Interviewer: The target is the flagellar secretion chaperone FliS from Planctomycetota.

Target sequence: MYENNSNEYLKNAVMSASQEQLTLMLYDGAIRFATQGRDALAKGDFEASCEKLIRAQKIVLELRNGLRYEVNPALCEQMAGLYGFIYNRLVDANVKRSLTLIDEALKILRHQRETWQLLMDKVRTEQINRHAADDADDIRMSLSIQG

Starting minibinder sequence: MKKKEVEEYIDKLAKKHEKRFDKAEYLLEKATSEDEEDEGIDLAFEFMKAMRKELLDYVSKINDDELVNFVIQFMLSLFAEDIKKLLKKLEKKR

Predicted starting complex, target first:
């Protein structure tokens, strides 16, 4: 009996922590595939570049589709717009075979990944007061991927 | 503290780093080489990083949770309008 309740409590705790890590893994994946697409394009391997850029695009869509508007609609609207901009940059880079457009998408992705990491680290170290920590949990739930 | 005070602080930070942003805008409008375009983009991101650093420090001094949330949301969406506007200027030139 307690064994079943303990397992469910543990599963809920692990699922919450893994959603934050999953979001960071999606950022890292989009960055990795966009970088691989850039490198392939620089070598003139257009087929490889296209494949990698499409994988990066799909991951950016996963970040956007994982937004939980019911938790924080204003933030989700802003983030959806930013993800859409990144997505369009990657699509245009693929169509135009543009290293510059890939690099622009990468700079945004890297900045967002770093900002997310810094925010989560600051919330975990409780440098934000208790009321801000509650609001940061809403932000975390809004931006973390639902599994 | 009120949202207007936080907005005024953000405006003050933007003015503090205005030279970097203005140079980025100029380079992206007038660039004739890939190196100048890269410099303009790099300066724009350096502006965003500087703003983020100061806003993170500022958040630690705010006791009002609605204002903390406002600053956090601003940091997360910092690129949504300004960098898009700068990159759109470059697209028009291209």
């Amino acid at each position: 009996m307690y064994e079943n309740n303990s397992n469910e409590y543990l599963k809920n705790a692990v699922m919450s922590a893994s959603q934050e890590q999953l979001t960071l893994m999606l950022y890292d994946g989009a960055i990795r595939f966009a970088t691989q697409g850039r490198d392939a394009l620089a070598k003139g391997d257009f087929e490889a570049s296209c494949e990698k850029l499409i994988r990066a695009q799909k991951i950016v869509l996963e970040l956007r589709n994982g937004l939980r508007y019911e938790v924080n609609p204003a933030l989700c609207e802003q983030m959806a717009g930013l993800y859409g901009f990144i997505y369009n940059r990657l699509v245009d880079a693929n169509v135009k075979r543009s290293l510059t457009l890939i690099d622009e998408a990468l700079k945004i992705l890297r900045h967002q990944r770093e900002t997310w990491q810094l925010l989560m680290d600051k919330v975990r170290t409780e440098q934000i007061n208790r009321h801000a920590a509650d609001d940061a949990d809403d932000i975390r739930m809004s931006l973390s991927i639902q599994g | 503290m009120k949202k207007k005070e936080v907005e005024e602080y953000i405006d003050k930070l933007a003015k503090k780093h205005e030279k970097r942003f203005d140079k980025a805008e100029y380079l992206l409008e007038k660039a004739t080489s890939e190196d100048e375009e890269d410099e303009g983009i790099d300066l724009a991101f350096e502006f965003m990083k500087a703003m983020r650093k100061e806003l993170l420090d500022y958040v630690s001094k705010i006791n009002d949770d609605e204002l903390v949330n406002f600053v956090i949301q601003f940091m997360l969406s910092l690129f949504a309008e300004d960098i898009k506007k700068l990159l759109k200027k470059l697209e028009k030139k291209r």

Designer: Every structure and binding outcome here comes from prediction rather than measurement.

Interviewer: The binder's Asn69, in helix 3, rests against target Asp135. What does Asn69Gln do?

Designer: Predicted binding is much stronger, and this becomes the working design. The longer amide still meets Asp135, while binder Glu34 gains a hydrogen bond to target Thr100. That may reflect better seating overall, but the local contact doesn't explain the gain.

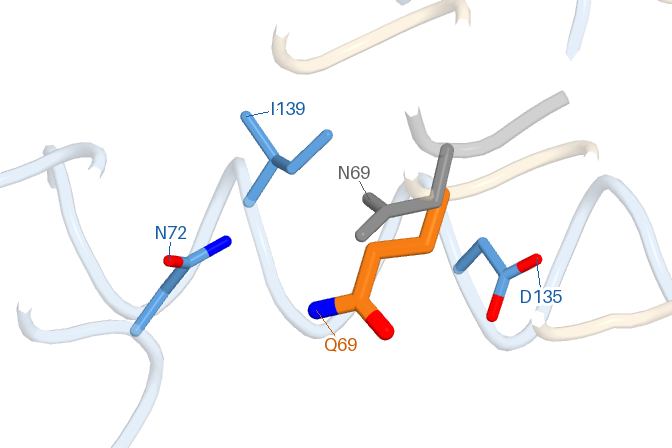
Asn69Gln, with the old side chain gray, the new one orange, and target Asn72, Asp135 and Ile139 blue. Here and below, any dashes link polar atoms that lie close in one sampled model; the text follows the consensus of the predictions, so the two can differ.

Interviewer: What about Ile41His/Arg52Leu/Val68Arg/Leu87Asp?

Designer: Ile41 contacts target Glu104 and Lys107, Val68 meets Ala132, and Leu87 meets Phe85 and Glu104. Arg52, in helix 2, bonds with target His111, Glu114 and Thr115. The modelled interaction gets far weaker, with no reliable placement of the binder. Losing arginine's bonds or putting an acid beside Glu104 could each contribute.

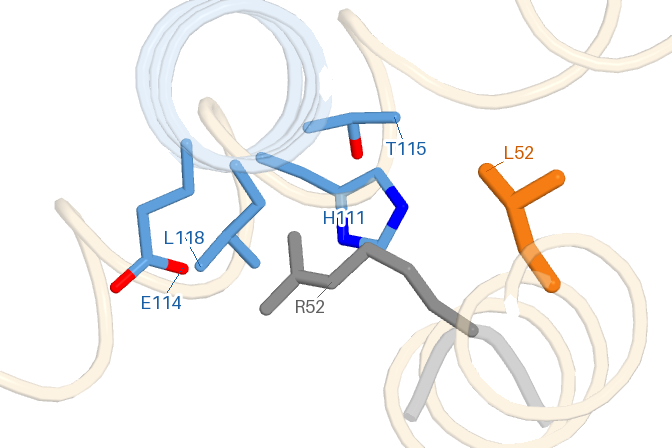
Arg52Leu, overlaid on the earlier pose, with target His111, Glu114, Thr115 and Leu118.

Interviewer: Lys49, in the binder's helix 2, grazes target His111 and Glu114. How does Lys49Ala fare?

Designer: It is predicted to bind much more weakly, and its position becomes uncertain. Lysine may offer some attraction to Glu114 in this design, though such light contact hardly accounts for the drop.

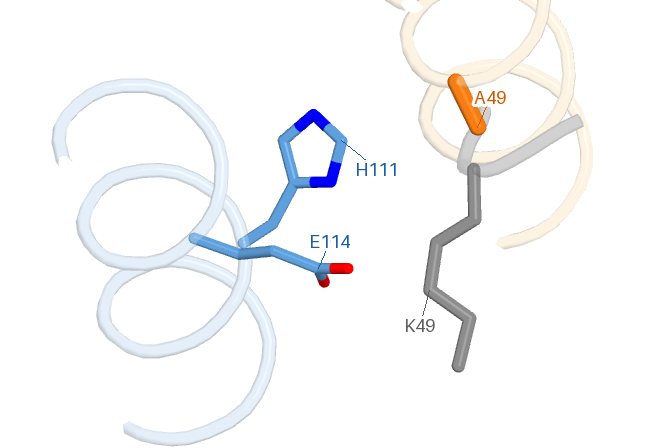
Lys49Ala beside target His111 and Glu114.

Interviewer: And Phe45Trp/Leu56Arg/Gln73Ile/Lys88Arg?

Designer: In helix 2, Phe45 lies against target Lys107, Ile108 and His111, and Leu56 against Leu118 and Leu119. In helix 3, Gln73 meets target Ala74 and Leu75, and Lys88 brushes Phe85. Predicted binding is far weaker, leaving no trustworthy pose. Tryptophan may be too bulky, or arginine unsuited to the leucines, but neither is isolated.

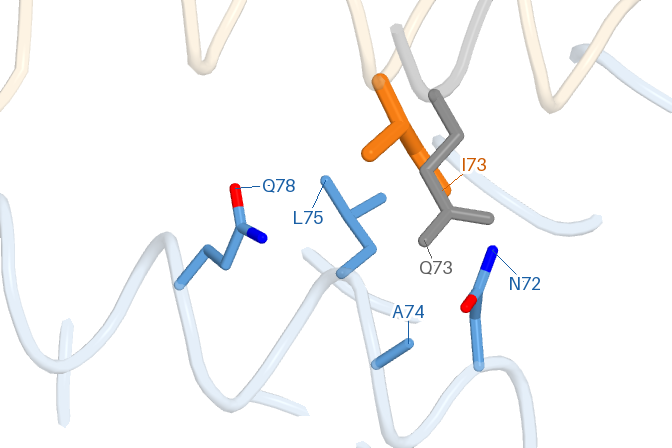
Gln73Ile, overlaid on the earlier pose, with target Asn72, Ala74, Leu75 and Gln78.

Interviewer: Binder Glu91, in helix 3, forms a salt bridge with target Arg89. What happens with Glu91Asn?

Designer: The modelled interaction weakens sharply, and no dependable arrangement emerges. Asparagine is shorter and neutral, so losing the charge pair is the likely cause.

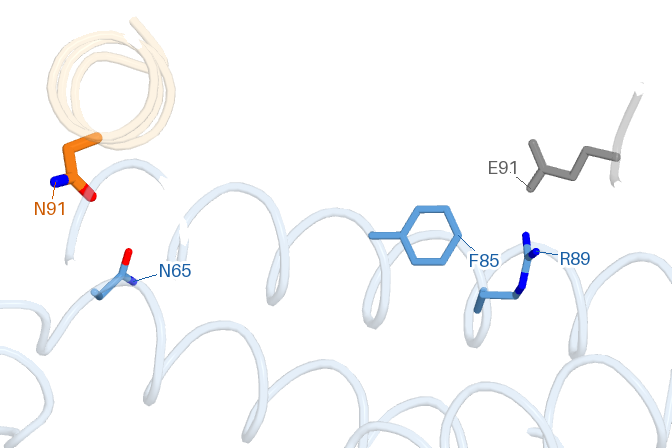
Glu91Asn, overlaid on the earlier pose, with target Asn65, Phe85 and Arg89.

Interviewer: How about Asp57Ala/Ile72Val/Ala80Val/Leu87Ile?

Designer: Asp57, in helix 2, skims target Lys122. Along helix 3, Ile72 contacts target Leu119 and Ile139, Ala80 meets Leu82, and Leu87 meets Phe85 and Glu104. This variant is predicted to bind far more weakly and cannot be placed reliably. The helix 3 mutations all stay hydrophobic, so shape may matter, although the lost aspartate could too.

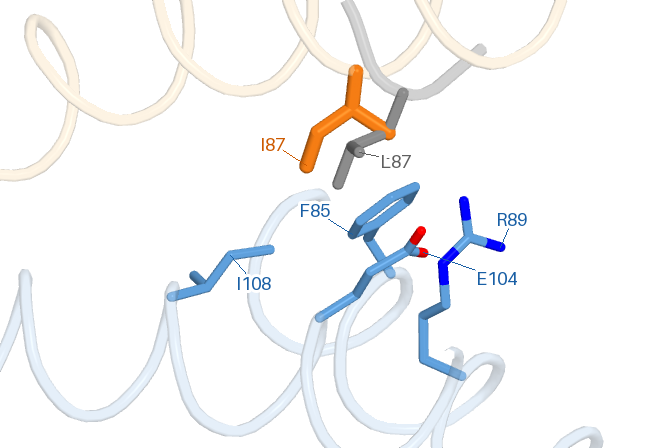
Leu87Ile among target Phe85, Arg89, Glu104 and Ile108.

Interviewer: Binder Glu81, in helix 3, only just reaches target Gln78. What does Glu81His give?

Designer: Much weaker predicted binding, with the pose unresolved. That faint contact offers no clear explanation.

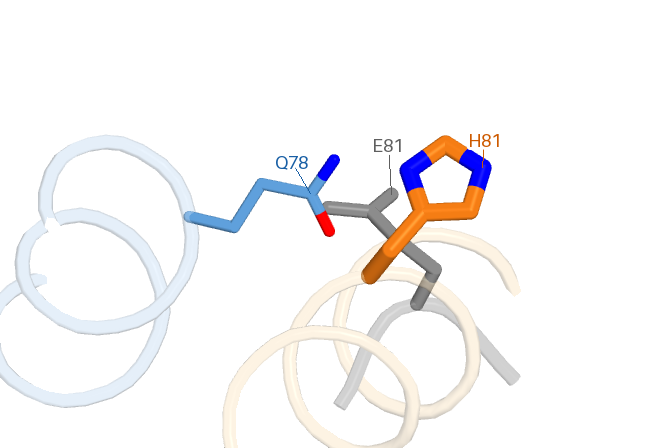
Glu81His beside target Gln78.

Interviewer: And Lys49Ala/Asp65Pro/Phe79Gln/Leu87Met?

Designer: Lys49 grazes target His111 and Glu114. In helix 3, Asp65 contacts target His131 near the like charges of Asp134 and Asp135, Phe79 brushes His111, and Leu87 meets Phe85 and Glu104. The modelled interaction gets much stronger, so all four join Asn69Gln in the working design.

Gln79 now hydrogen-bonds to target His111, Gln112 and Thr115, suggesting that this polar patch suits an amide better than a ring. The flexible Met87 fits against target Phe85, Arg89 and Ile108. Pro65 skims target Asp138 and may relieve charge repulsion, while Ala49 just reaches His111. Elsewhere, binder Asp38 gains a salt bridge to target Lys107 and Gln73 a hydrogen bond to Asn72, though Leu56 leaves Leu119. No single mutation can take the credit, and Lys49Ala, harmful alone, may simply be tolerated in this company.

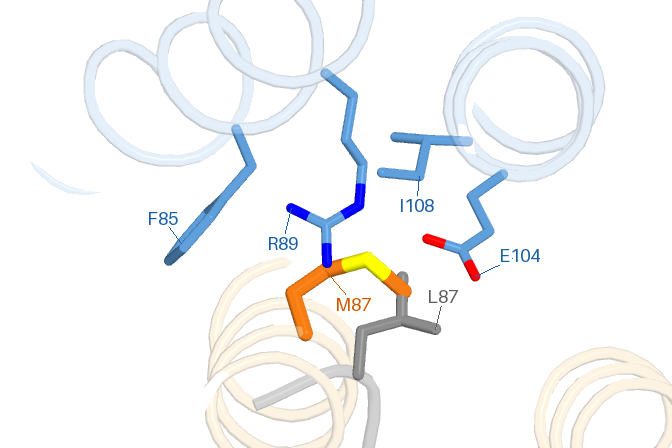
Leu87Met among target Phe85, Arg89, Glu104 and Ile108.

Interviewer: Binder Ser77, in helix 3, hydrogen-bonds to target Gln78. What comes of Ser77Met?

Designer: Predicted binding is about the same, so serine stays. Methionine lies against target Leu75 and Gln78, and that packing may offset the lost hydrogen bonding.

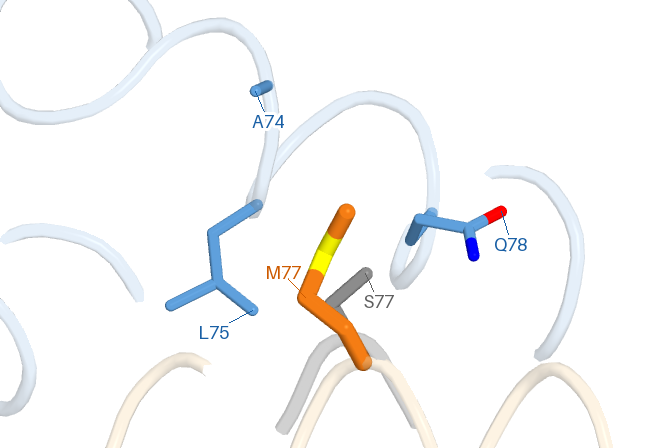
Ser77Met with target Ala74, Leu75 and Gln78.

Interviewer: What about Arg52Ala/Ser60Asn/Asn63Phe/Ile83Leu?

Designer: Arg52 bonds with target His111, Glu114 and Thr115, and Ser60 with Lys122. The binder's loop residue Asn63 grazes target Asp135, and Ile83, in helix 3, sits against Leu82 and Ile108. Predicted binding falls steeply, without a credible pose. Removing arginine's network is a plausible cause, but the other mutations may share the blame.

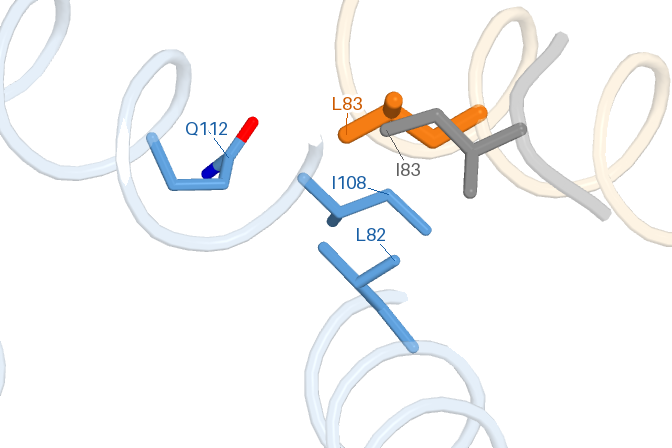
Ile83Leu with target Leu82, Ile108 and Gln112.

Interviewer: And Arg52Gln/Val68His/Ala80Asn/Glu81Gln?

Designer: Arg52 holds that same network, Val68 now rests on target Asp138, and Ala80 contacts target Gln78, which Glu81 brushes. The variant is predicted to bind much more weakly. Gln52 keeps the hydrogen bond to Thr115 but loses the bonds to His111 and Glu114. His68 meets target Ala132, Asn80 stays on Gln78, and Gln81 has no lasting partner. The binder shifts and loses hydrogen bonds to target Lys122 and Asn72, perhaps partly because neutral glutamine anchors it less well.

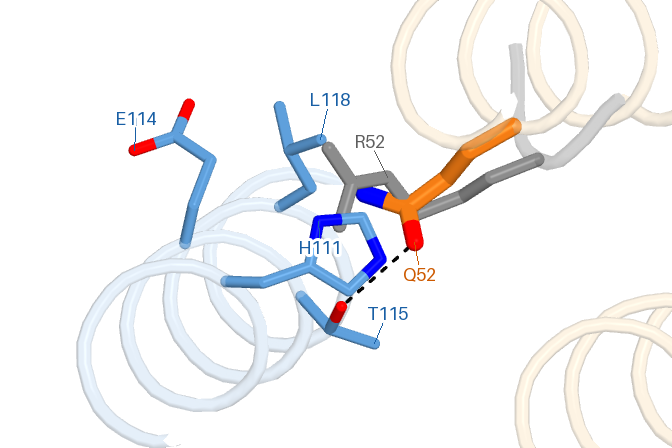
Arg52Gln with target His111, Glu114, Thr115 and Leu118.

Interviewer: Binder Glu91 still pairs with target Arg89. How does Glu91Tyr fare?

Designer: The modelled interaction gets weaker. Tyrosine finds no steady partner, and binder Asp38 and Ala80 lose their contacts with target Lys107 and Gln78. Together with the asparagine result, this suggests that the negative charge matters.

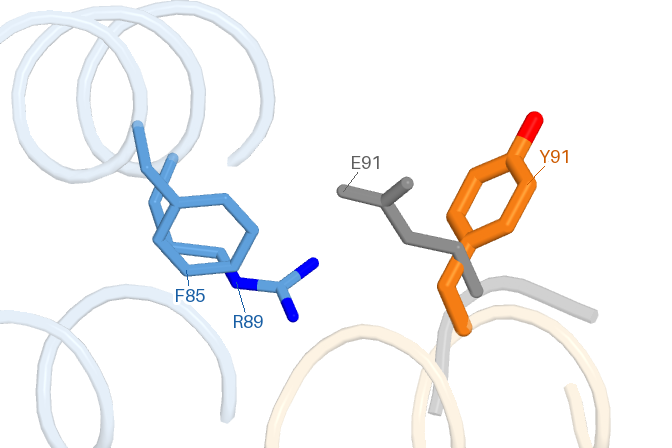
Glu91Tyr beside target Phe85 and Arg89.

Interviewer: What happens with Ile41Asn/Ser60Glu/Gln69His/Ala80Asn?

Designer: Ile41 contacts target Glu104, Ser60 bonds to Lys122, and Ala80 meets Gln78, while Gln69 skims target Asp138, Met141 and Ser142. Predicted binding is far weaker, and the binder sits differently. Asn41 hydrogen-bonds to Glu104 and Glu60 forms a salt bridge with Lys122, but His69 only brushes target Val123 and Gln127, and Asn80 target Gly66 and Arg68. The new polar bonds apparently cannot make up for the altered fit.

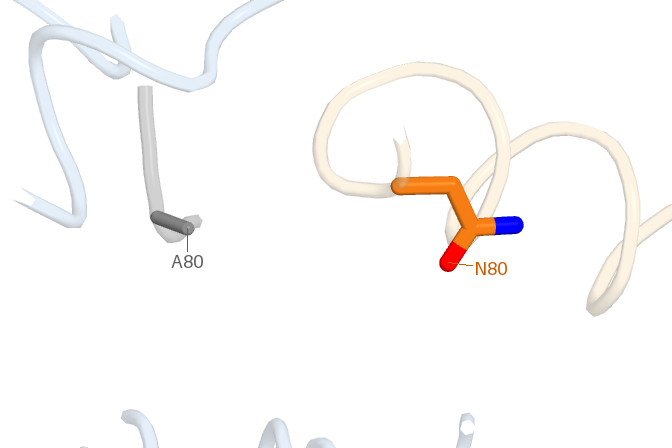
Ala80Asn, with the old binder overlaid on the new pose and no target residue near enough to draw.

Interviewer: Binder Lys84, in helix 3, leans on target Phe85. What does Lys84Gly do?

Designer: The modelled interaction is essentially unchanged, and the working design keeps lysine. Glycine hardly reaches Phe85, so this side chain's packing seems dispensable.

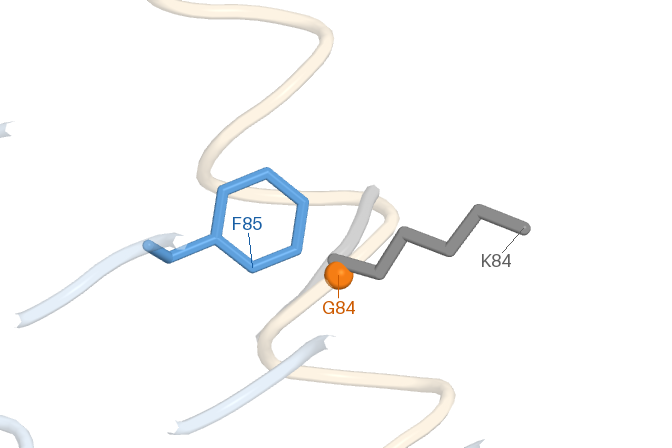
Lys84Gly beside target Phe85.

Interviewer: Binder Arg52 bonds with target His111, Glu114 and Thr115 and lies against Leu118. What about Arg52Glu?

Designer: It is predicted to bind far more weakly. Glutamate hydrogen-bonds to His111 and Thr115, but the Glu114 salt bridge and Leu118 packing disappear, and binder Met75 leaves target Leu119. This site probably needs arginine's positive charge and reach, consistent with the variants carrying leucine, alanine or glutamine there.

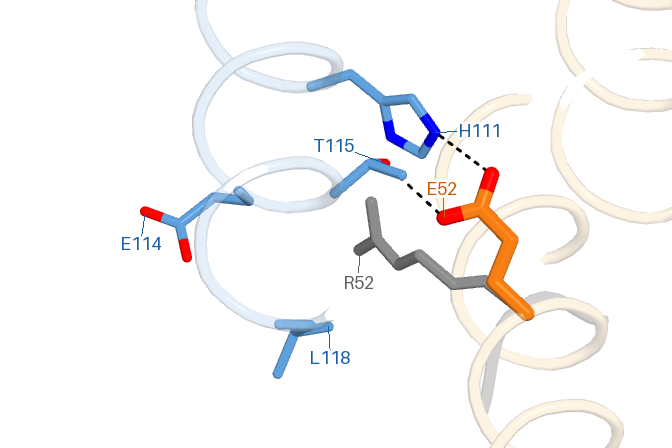
Arg52Glu with target His111, Glu114, Thr115 and Leu118.

Interviewer: And Ile41Met/Glu66Val/Gln73Asp/Met75Arg?

Designer: Ile41 meets target Glu104. In helix 3, Glu66 has no regular partner, Gln73 bonds to target Asn72, and Met75 rests on Leu119. The modelled interaction gets much weaker, and the binder's placement is unclear. Arginine may be a poor match for Leu119, and aspartate too short to reach Asn72.

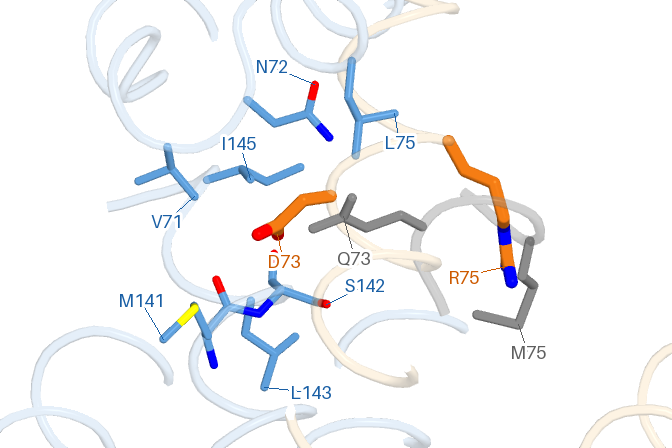
Gln73Asp/Met75Arg, overlaid on the earlier pose, with target residues including Asn72, Leu75, Met141 and Ser142.

Interviewer: How does Glu34Pro/Gln73His/Leu90Glu/Glu91Arg fare?

Designer: Glu34 hydrogen-bonds to target Thr100, and Gln73 to Asn72. Leu90 grazes target Arg89 and Glu104, and Glu91 pairs with Arg89. Predicted binding is much weaker, with no convincing pose. Arg91 could repel Arg89, and proline could disturb helix 2, but the effects cannot be separated.

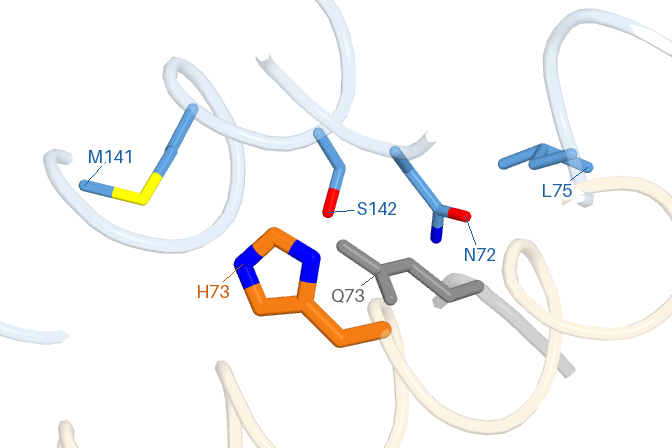
Gln73His, overlaid on the earlier pose, with target Asn72, Leu75, Met141 and Ser142.

Interviewer: Which design comes out best overall?

Designer: The one carrying Lys49Ala/Asp65Pro/Asn69Gln/Phe79Gln/Leu87Met. It is predicted to bind much more tightly than the start, with a confidently modelled interface.

Its sequence: MKKKEVEEYIDKLAKKHEKRFDKAEYLLEKATSEDEEDEGIDLAFEFMAAMRKELLDYVSKINDPELVQFVIQFMLSLQAEDIKKLMKKLEKKR

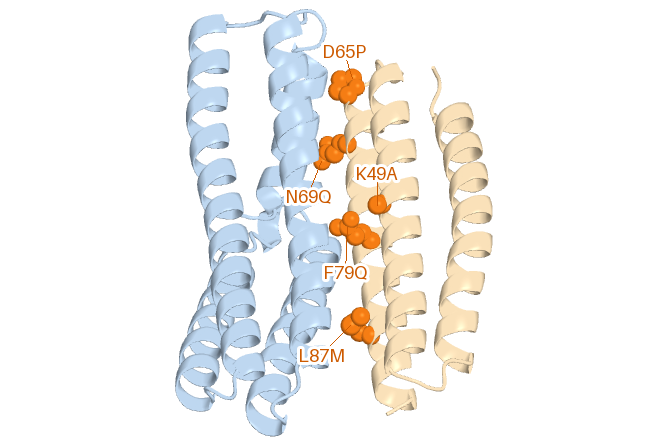
The final complex, with the target pale blue, the binder pale orange and side chains that differ from the start as orange spheres.

Interviewer: What does this target want from a binder?

Designer: The predictions favor a long, positive side chain at binder position 52, reaching target Glu114, and an acid at 91, facing target Arg89. Single mutations support both, along with glutamine over asparagine at 69. Gln79 at the polar patch of target His111, Gln112 and Thr115, and Met87 against target Phe85 and Ile108, are favored as part of a combination.

Around these, the best model places the binder's hydrophobic Phe45, Leu56, Ile72, Met75, Leu76 and Ile83 against the target's helices, and its Asp38 and Asp42 opposite target Lys107. Binder position 77 tolerates methionine, and 84 glycine.

The predictions argue against removing or reversing the charges at 52 and 91, and against assuming that similar hydrophobic side chains are interchangeable. Light contact is no guarantee of freedom either, since Lys49Ala and Glu81His each greatly weaken predicted binding when made alone.